User: How does an antibody hold a surface that mixes charged, polar and greasy side chains across helices and loops? The target is a ProQ/FINO family protein from Vibrio, and the binder is an antibody Fv.

Target: MSKTMKNKVTNVSNSEKSDGKYLLKEQDVITNSKRERIKAAVQTLRSLFTKLPLEVGTGKEVREILRSHGHSHRDSSNAIYRFTSSKAYLLAIINGTVRYNPDGTPGSKITKQHRNEALLRLKKLRTKTGSKNSSK

Starting binder: VH: QVQLQQSGAELMNPGASVKISCKSTGYNFLAYWIEWVKQRPGHGLEWMGEILPHNGKTNHNEKFKGKAIFTADASSNTAYMELSSLTSEDSAVYYCARNLRGYRPGMGYWGQGTLVTVSA VL: DVLMTQTPLSLPVSLGDQASISCRSSQTLLDSDGNNYLEWYLQKPGQSPKLLIYKASNRFSGVPDRVSGSGSGTDFTLKISRVEAEDLGVYYCFQVLSKPYTFGGGTKLEIK

In silico complex, binder last:
Amino acid sequence: MSKTMKNKVTNVSNSEKSDGKYLLKEQDVITNSKRERIKAAVQTLRSLFTKLPLEVGTGKEVREILRSHGHSHRDSSNAIYRFTSSKAYLLAIINGTVRYNPDGTPGSKITKQHRNEALLRLKKLRTKTGSKNSSK
Amino acid sequence: QVQLQQSGAELMNPGASVKISCKSTGYNFLAYWIEWVKQRPGHGLEWMGEILPHNGKTNHNEKFKGKAIFTADASSNTAYMELSSLTSEDSAVYYCARNLRGYRPGMGYWGQGTLVTVSA
Amino acid sequence: DVLMTQTPLSLPVSLGDQASISCRSSQTLLDSDGNNYLEWYLQKPGQSPKLLIYKASNRFSGVPDRVSGSGSGTDFTLKISRVEAEDLGVYYCFQVLSKPYTFGGGTKLEIK
């Protein structure tokens, strides 16, 4: 039970002044804040990168675009991982013909190897989430 | 194809203001910086500043702070530069160019230039 | 501001010659990430500048391999191994490490 003012997270008081059933610890607030920041960065990715999948080796460029839009380096990296691991992204690889540069211009053709890897990753996602509809 | 299309030449009186447009097509306008570059005859090229269309953030060469205002309209994929209190020193060709911060592959795509002439 | 000095101001050549253009900066352009933030542009009469080289030595898309950049720190060179008519115009170096970003004064590559 360590209470700190680290990362200047002062939004939610560590006060336990509610009825005791719904108290938020500072660590829980920090975790929710991080989740919200990464979600915002993923939303920026979705709004900016509508032509998918992205070209191989452009992760640094995409991260710098996110940084220019106000996201931290770490949040940008986490968001890119989430974005490129999503069901929609994997389907774009499986069903697509070309990759796209971050600026929306066409790049290289999607290889059979990358298409097969995406299919395996998609199957793994379905097994991991069971039968519930978890991808959107 | 990536294209930046600038507005046409302007003949202006001293003391007036002028607004130059730079319409982008064929790429993700919101994601990239738009640079503004001035070229006077005999003076070469001069970086004026930049805008990021997504959030409107600008950086100015201090020399042009107060002279140039940068704006962008996401709905029309158009960046603008407004020059105020025009003098003969402002007679130049003005370029817009697309750039990427952090991985500076340079200004790989340029507008065609806009000639501004300030008459005496 | 970083001062960018280009030499020569004018470089007369014959087609097929090698051309070499120098750019010197008043401050190092080598960043802690190991990259030199120096670019080269060509401007032909009546045209917009065109990017040739970024990060001192990387050719932009569509730039022929007879055009090369080299150098580090404060001294940079653009070379054209066999000048063709399409290479004629004014060459500018440009630093993008320190704001305000600054151009060199230009080098005109022209026929003797």

Advisor: It must make up for the water it strips from polar groups while fitting the nonpolar ones. All structures and binding effects here are computed, not measured. Numbering runs sequentially along the heavy chain (HC), light chain (LC) and target.

Initially, the HC's first binding loop, CDR-H1, meets target L48, E61, I65 and D103. CDR-H2 meets target H69, and CDR-H3 lies against target K60, E61 and E64.

User: Could HC L52R/Y103F cost the binder some of its grip?

Advisor: Yes, the predicted grip loosens. HC L52 in CDR-H2 rests on target H69, and HC Y103 in CDR-H3 on target K60, E61 and E64. The variant has no reliable pose, so either the added charge or the missing hydroxyl could be responsible.

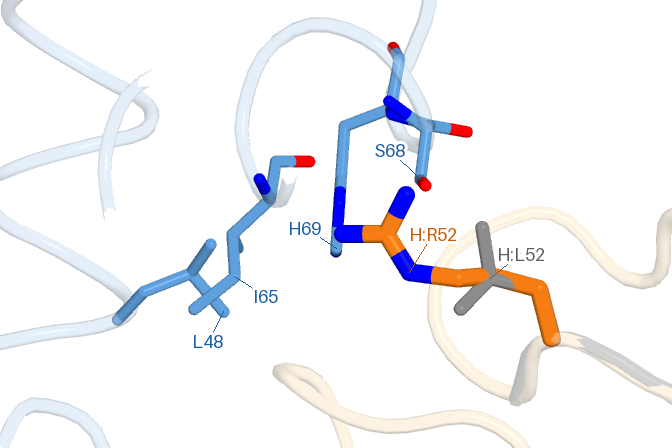
HC L52R near target L48, I65, S68 and H69, with the old side chain gray, the new one orange and target residues blue. In every panel, a dashed line is a polar contact in that particular model; the text goes by what most predictions agree on, which may be fewer bonds.

User: Suppose I introduce HC N28R/G102Y. What happens to binding?

Advisor: Predicted binding decreases. HC N28 in CDR-H1 hydrogen-bonds to the backbone of target L48 and D103, while HC G102 in CDR-H3 grazes target E64. Both replacements are bulkier and may crowd the site, but no clear pose emerges.

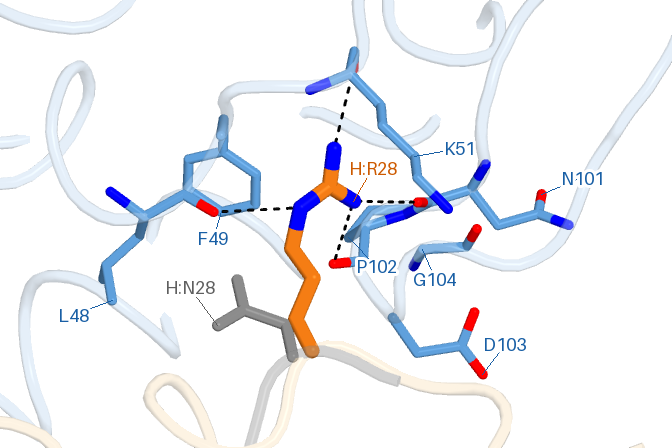
HC N28R near target L48, F49, P102 and D103.

User: Is the interaction likely to be reinforced by HC L52N?

Advisor: Yes, likely reinforced. Leucine only leans on target H69, whereas asparagine keeps that contact and adds a hydrogen bond. A similarly sized amide plausibly suits the polar imidazole better. This becomes the best design so far, the base for further mutations.

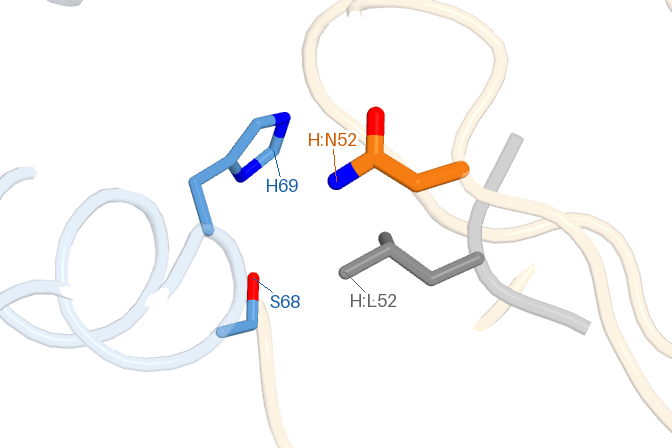
HC L52N beside target S68 and H69.

User: Might HC W33L weaken the hold?

Advisor: Yes, the modelled hold weakens. HC W33 in CDR-H1 touches target S68 and hydrogen-bonds to its backbone. Leucine keeps only the touch, and a new contact between HC R101 and target E64 apparently does not compensate. Tryptophan stays.

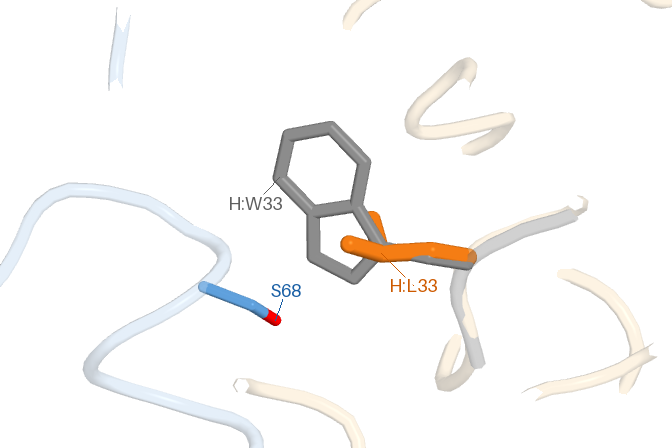
HC W33L beside target S68.

User: What happens to binding with HC G102Y alone?

Advisor: It is predicted to fall sharply against the best design so far. The glycine now brushes target I65 and S68, and tyrosine leaves no dependable pose. There may be no room for a ring against this helix.

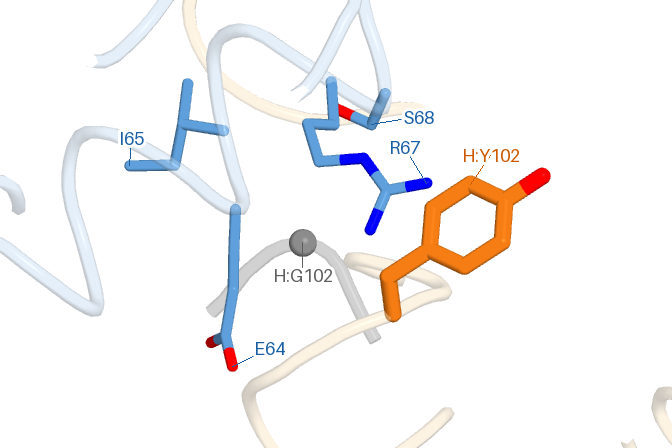
HC G102Y near target E64, I65, R67 and S68.

User: Is HC L30F likely to strengthen the interaction?

Advisor: No, it is likely much weakened. HC L30 in CDR-H1 hydrogen-bonds to target H69 through its backbone, which phenylalanine could also do, yet the variant finds no convincing pose. The contacts do not explain this.

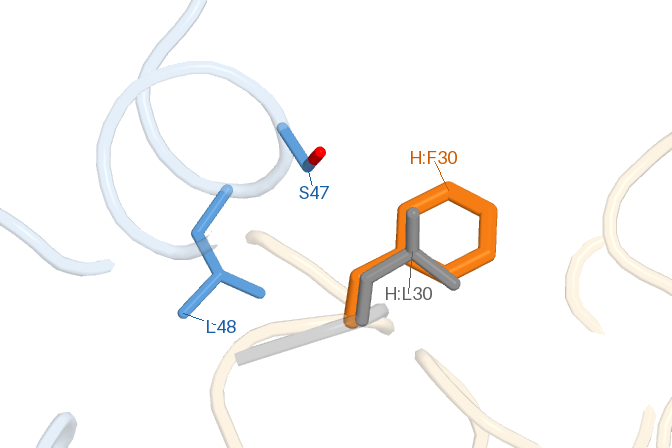
HC L30F near target S47 and L48.

User: Could HC Y32R loosen the grip?

Advisor: Yes, the predicted grip loosens greatly. HC Y32 in CDR-H1 hydrogen-bonds to target E61 and lies against target I65 and D103. Arginine might seem suited to those acids, but its pose is uncertain, suggesting that tyrosine's shape matters more than opposite charge.

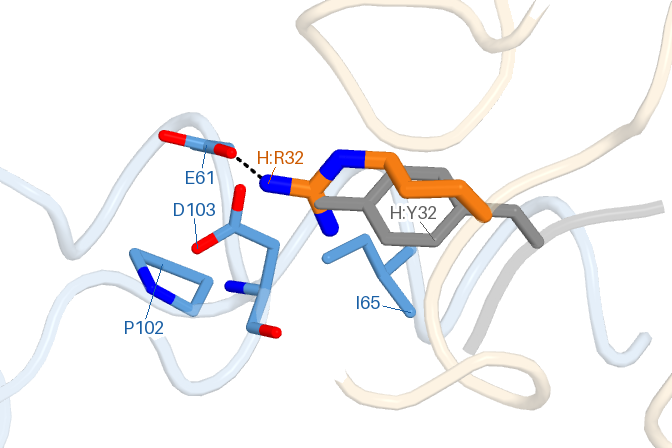
HC Y32R near target E61, I65, P102 and D103.

User: Say I introduce HC G102D. How does binding respond?

Advisor: Computed binding drops steeply. The glycine's light contact with target I65 and S68 gives way to no settled pose. Target E64 might repel aspartate, but since neutral tyrosine also fares badly, limited space or a need for glycine's flexibility better fits both.

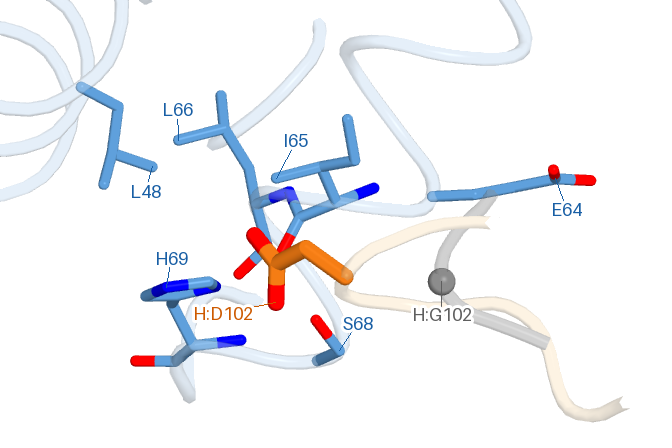
HC G102D near target E64, I65, S68 and H69.

User: Would HC N28R/W33N reinforce the interaction?

Advisor: No, it is likely severely undermined. HC N28 hydrogen-bonds to the backbone of target L48, P102 and D103, and HC W33 to that of target S68. Both residues change together and no trustworthy pose remains, so neither can be singled out.

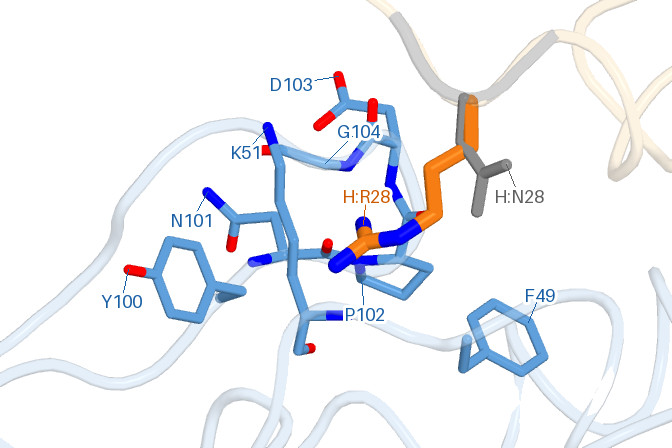
HC N28R near target F49, K51, P102 and D103.

User: Could HC A31V cost some grip?

Advisor: No, the predicted grip tightens. In CDR-H1, alanine touches only target I65. Valine also reaches target L48, and its backbone hydrogen-bonds to target H69. Filling this greasy patch seems to outweigh the losses: HC N28's bond to target P102 and packing on target D103, and HC Y32's bond to target E61. This is now the best design so far.

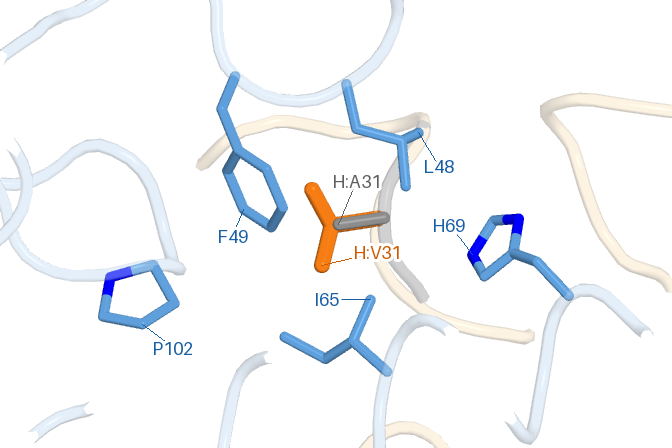
HC A31V among target L48, F49, I65, H69 and P102.

User: What does HC Y103S/P105S do to binding?

Advisor: Predicted binding increases. HC Y103 lies against target E64 and R67, hydrogen-bonding to the latter, while serine merely grazes target S68. HC 105 has no lasting target contact either way. HC R101 gains contact with target E61 and E64, although HC Y32 loses a bond to target D103's backbone and HC G102 one to target S68. CDR-H3 may be resettling to favor its arginine, but neither mutation can take sole credit. Both carry forward.

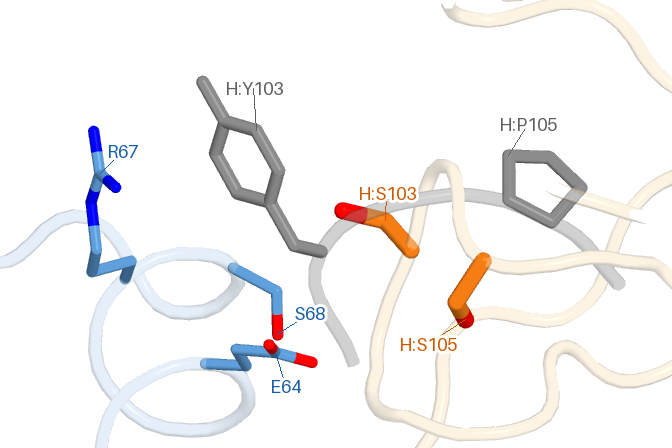
HC Y103S/P105S with target E64, R67 and S68.

User: Is the interaction likely to gain from HC Y27R/Y32H?

Advisor: No, it likely suffers badly. In CDR-H1, HC Y27 skims target D103 and HC Y32 rests against it. The variant has no credible pose. That echoes HC Y32R, though this trial cannot separate the two mutations.

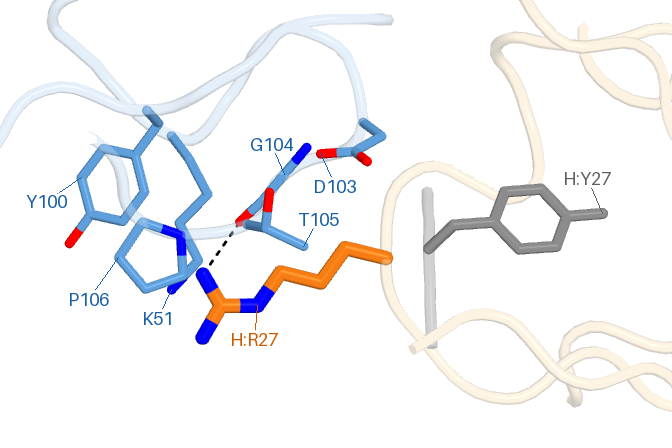
HC Y27R near target K51, Y100, D103 and T105.

User: Might HC N28S/W33M loosen the hold?

Advisor: No, the modelled hold tightens. Serine keeps the backbone-to-backbone bond with target D103 and swaps asparagine's bond to target L48 for another to D103's backbone. Methionine gives up tryptophan's bond to target S68 but lies across target S68 and H69. HC Y27, V31 and H54 gain contacts with target D103, F49 and S47, respectively.

Tryptophan's bond is therefore dispensable here, and flexible methionine may fit where branched leucine does not, though neither mutation is isolated. The pair joins the best design so far.

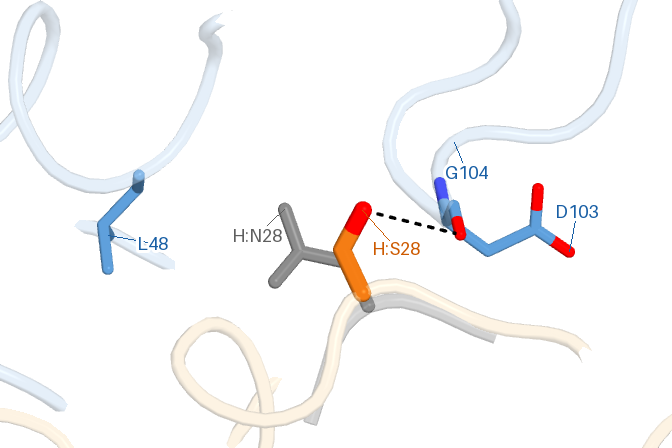
HC N28S near target L48, D103 and G104.

User: Suppose I revert with HC N52L. What happens to binding?

Advisor: Predicted binding decreases. The hydrogen bond to target H69 becomes simple packing. HC V31's backbone bond to H69 also disappears, as do HC Y27's contact with target D103 and HC M33's with target S68. Asparagine stays, and its advantage in both settings suggests that its bond helps seat the binder.

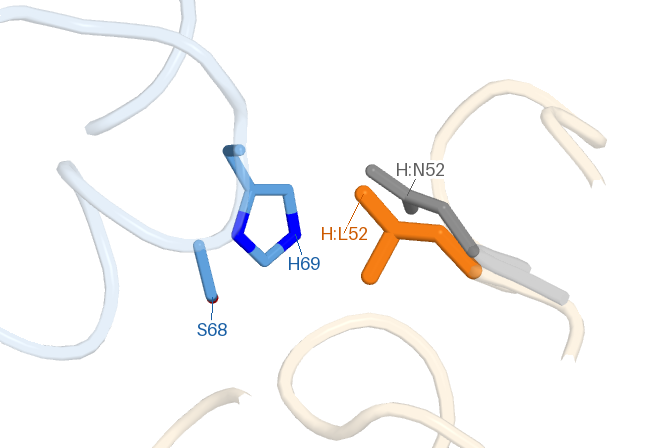
HC N52L beside target S68 and H69.

User: Is HC V31I likely to reinforce the interaction?

Advisor: No, it likely undermines it. Like valine, isoleucine touches target L48, F49 and I65 and keeps the backbone bond to target H69, but HC Y27 loses contact with target D103. The extra carbon may nudge the loop, though the contacts say little more.

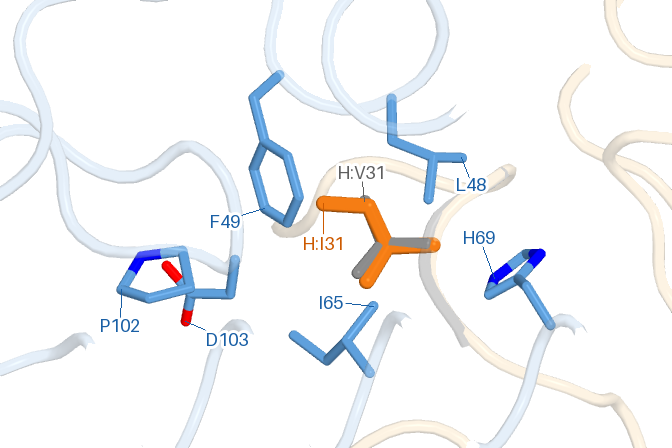
HC V31I among target L48, F49, I65, H69 and D103.

User: Which design is best overall?

Advisor: The one carrying HC N28S/A31V/W33M/L52N/Y103S/P105S. It is predicted to bind far better than the start, with a confidently modelled interface.

Final binder: VH: QVQLQQSGAELMNPGASVKISCKSTGYSFLVYMIEWVKQRPGHGLEWMGEINPHNGKTNHNEKFKGKAIFTADASSNTAYMELSSLTSEDSAVYYCARNLRGSRSGMGYWGQGTLVTVSA VL: DVLMTQTPLSLPVSLGDQASISCRSSQTLLDSDGNNYLEWYLQKPGQSPKLLIYKASNRFSGVPDRVSGSGSGTDFTLKISRVEAEDLGVYYCFQVLSKPYTFGGGTKLEIK

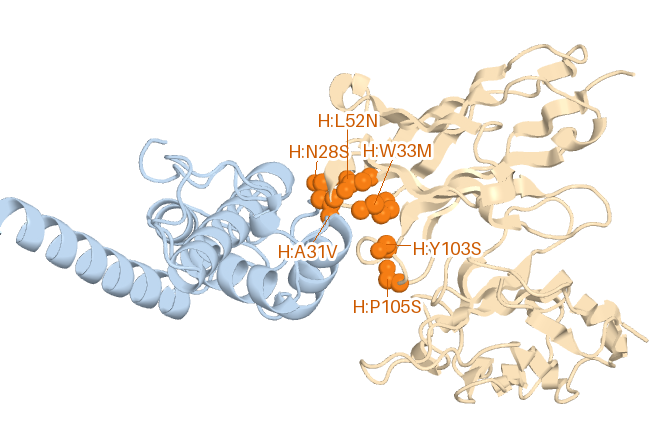
The final complex, with the target pale blue, the binder pale orange and side chains that differ from the start as orange spheres.

User: What does this target want from a binder?

Advisor: The predictions favor a close-fitting CDR-H1. Valine at HC 31 suits the nonpolar patch of target L48, F49 and I65 better than alanine or isoleucine. Target D103 is held by HC Y27, S28 and Y32, with the last two hydrogen-bonding to its backbone.

At target H69, they favor a hydrogen-bonding asparagine at HC 52, flanked by HC M33 and H54. Target E64 takes positive partners, forming salt bridges with HC R101 and LC K55. The serines at HC 103 and 105 are supported only as a pair, as are HC S28 and M33.

The predictions argue against replacing HC G102 or Y32, and against phenylalanine at HC 30 or leucine at HC 33 or 52. Every variant that adds an arginine also fares worse, often alongside another mutation, so the nearby acids alone are a poor reason to add positive charge.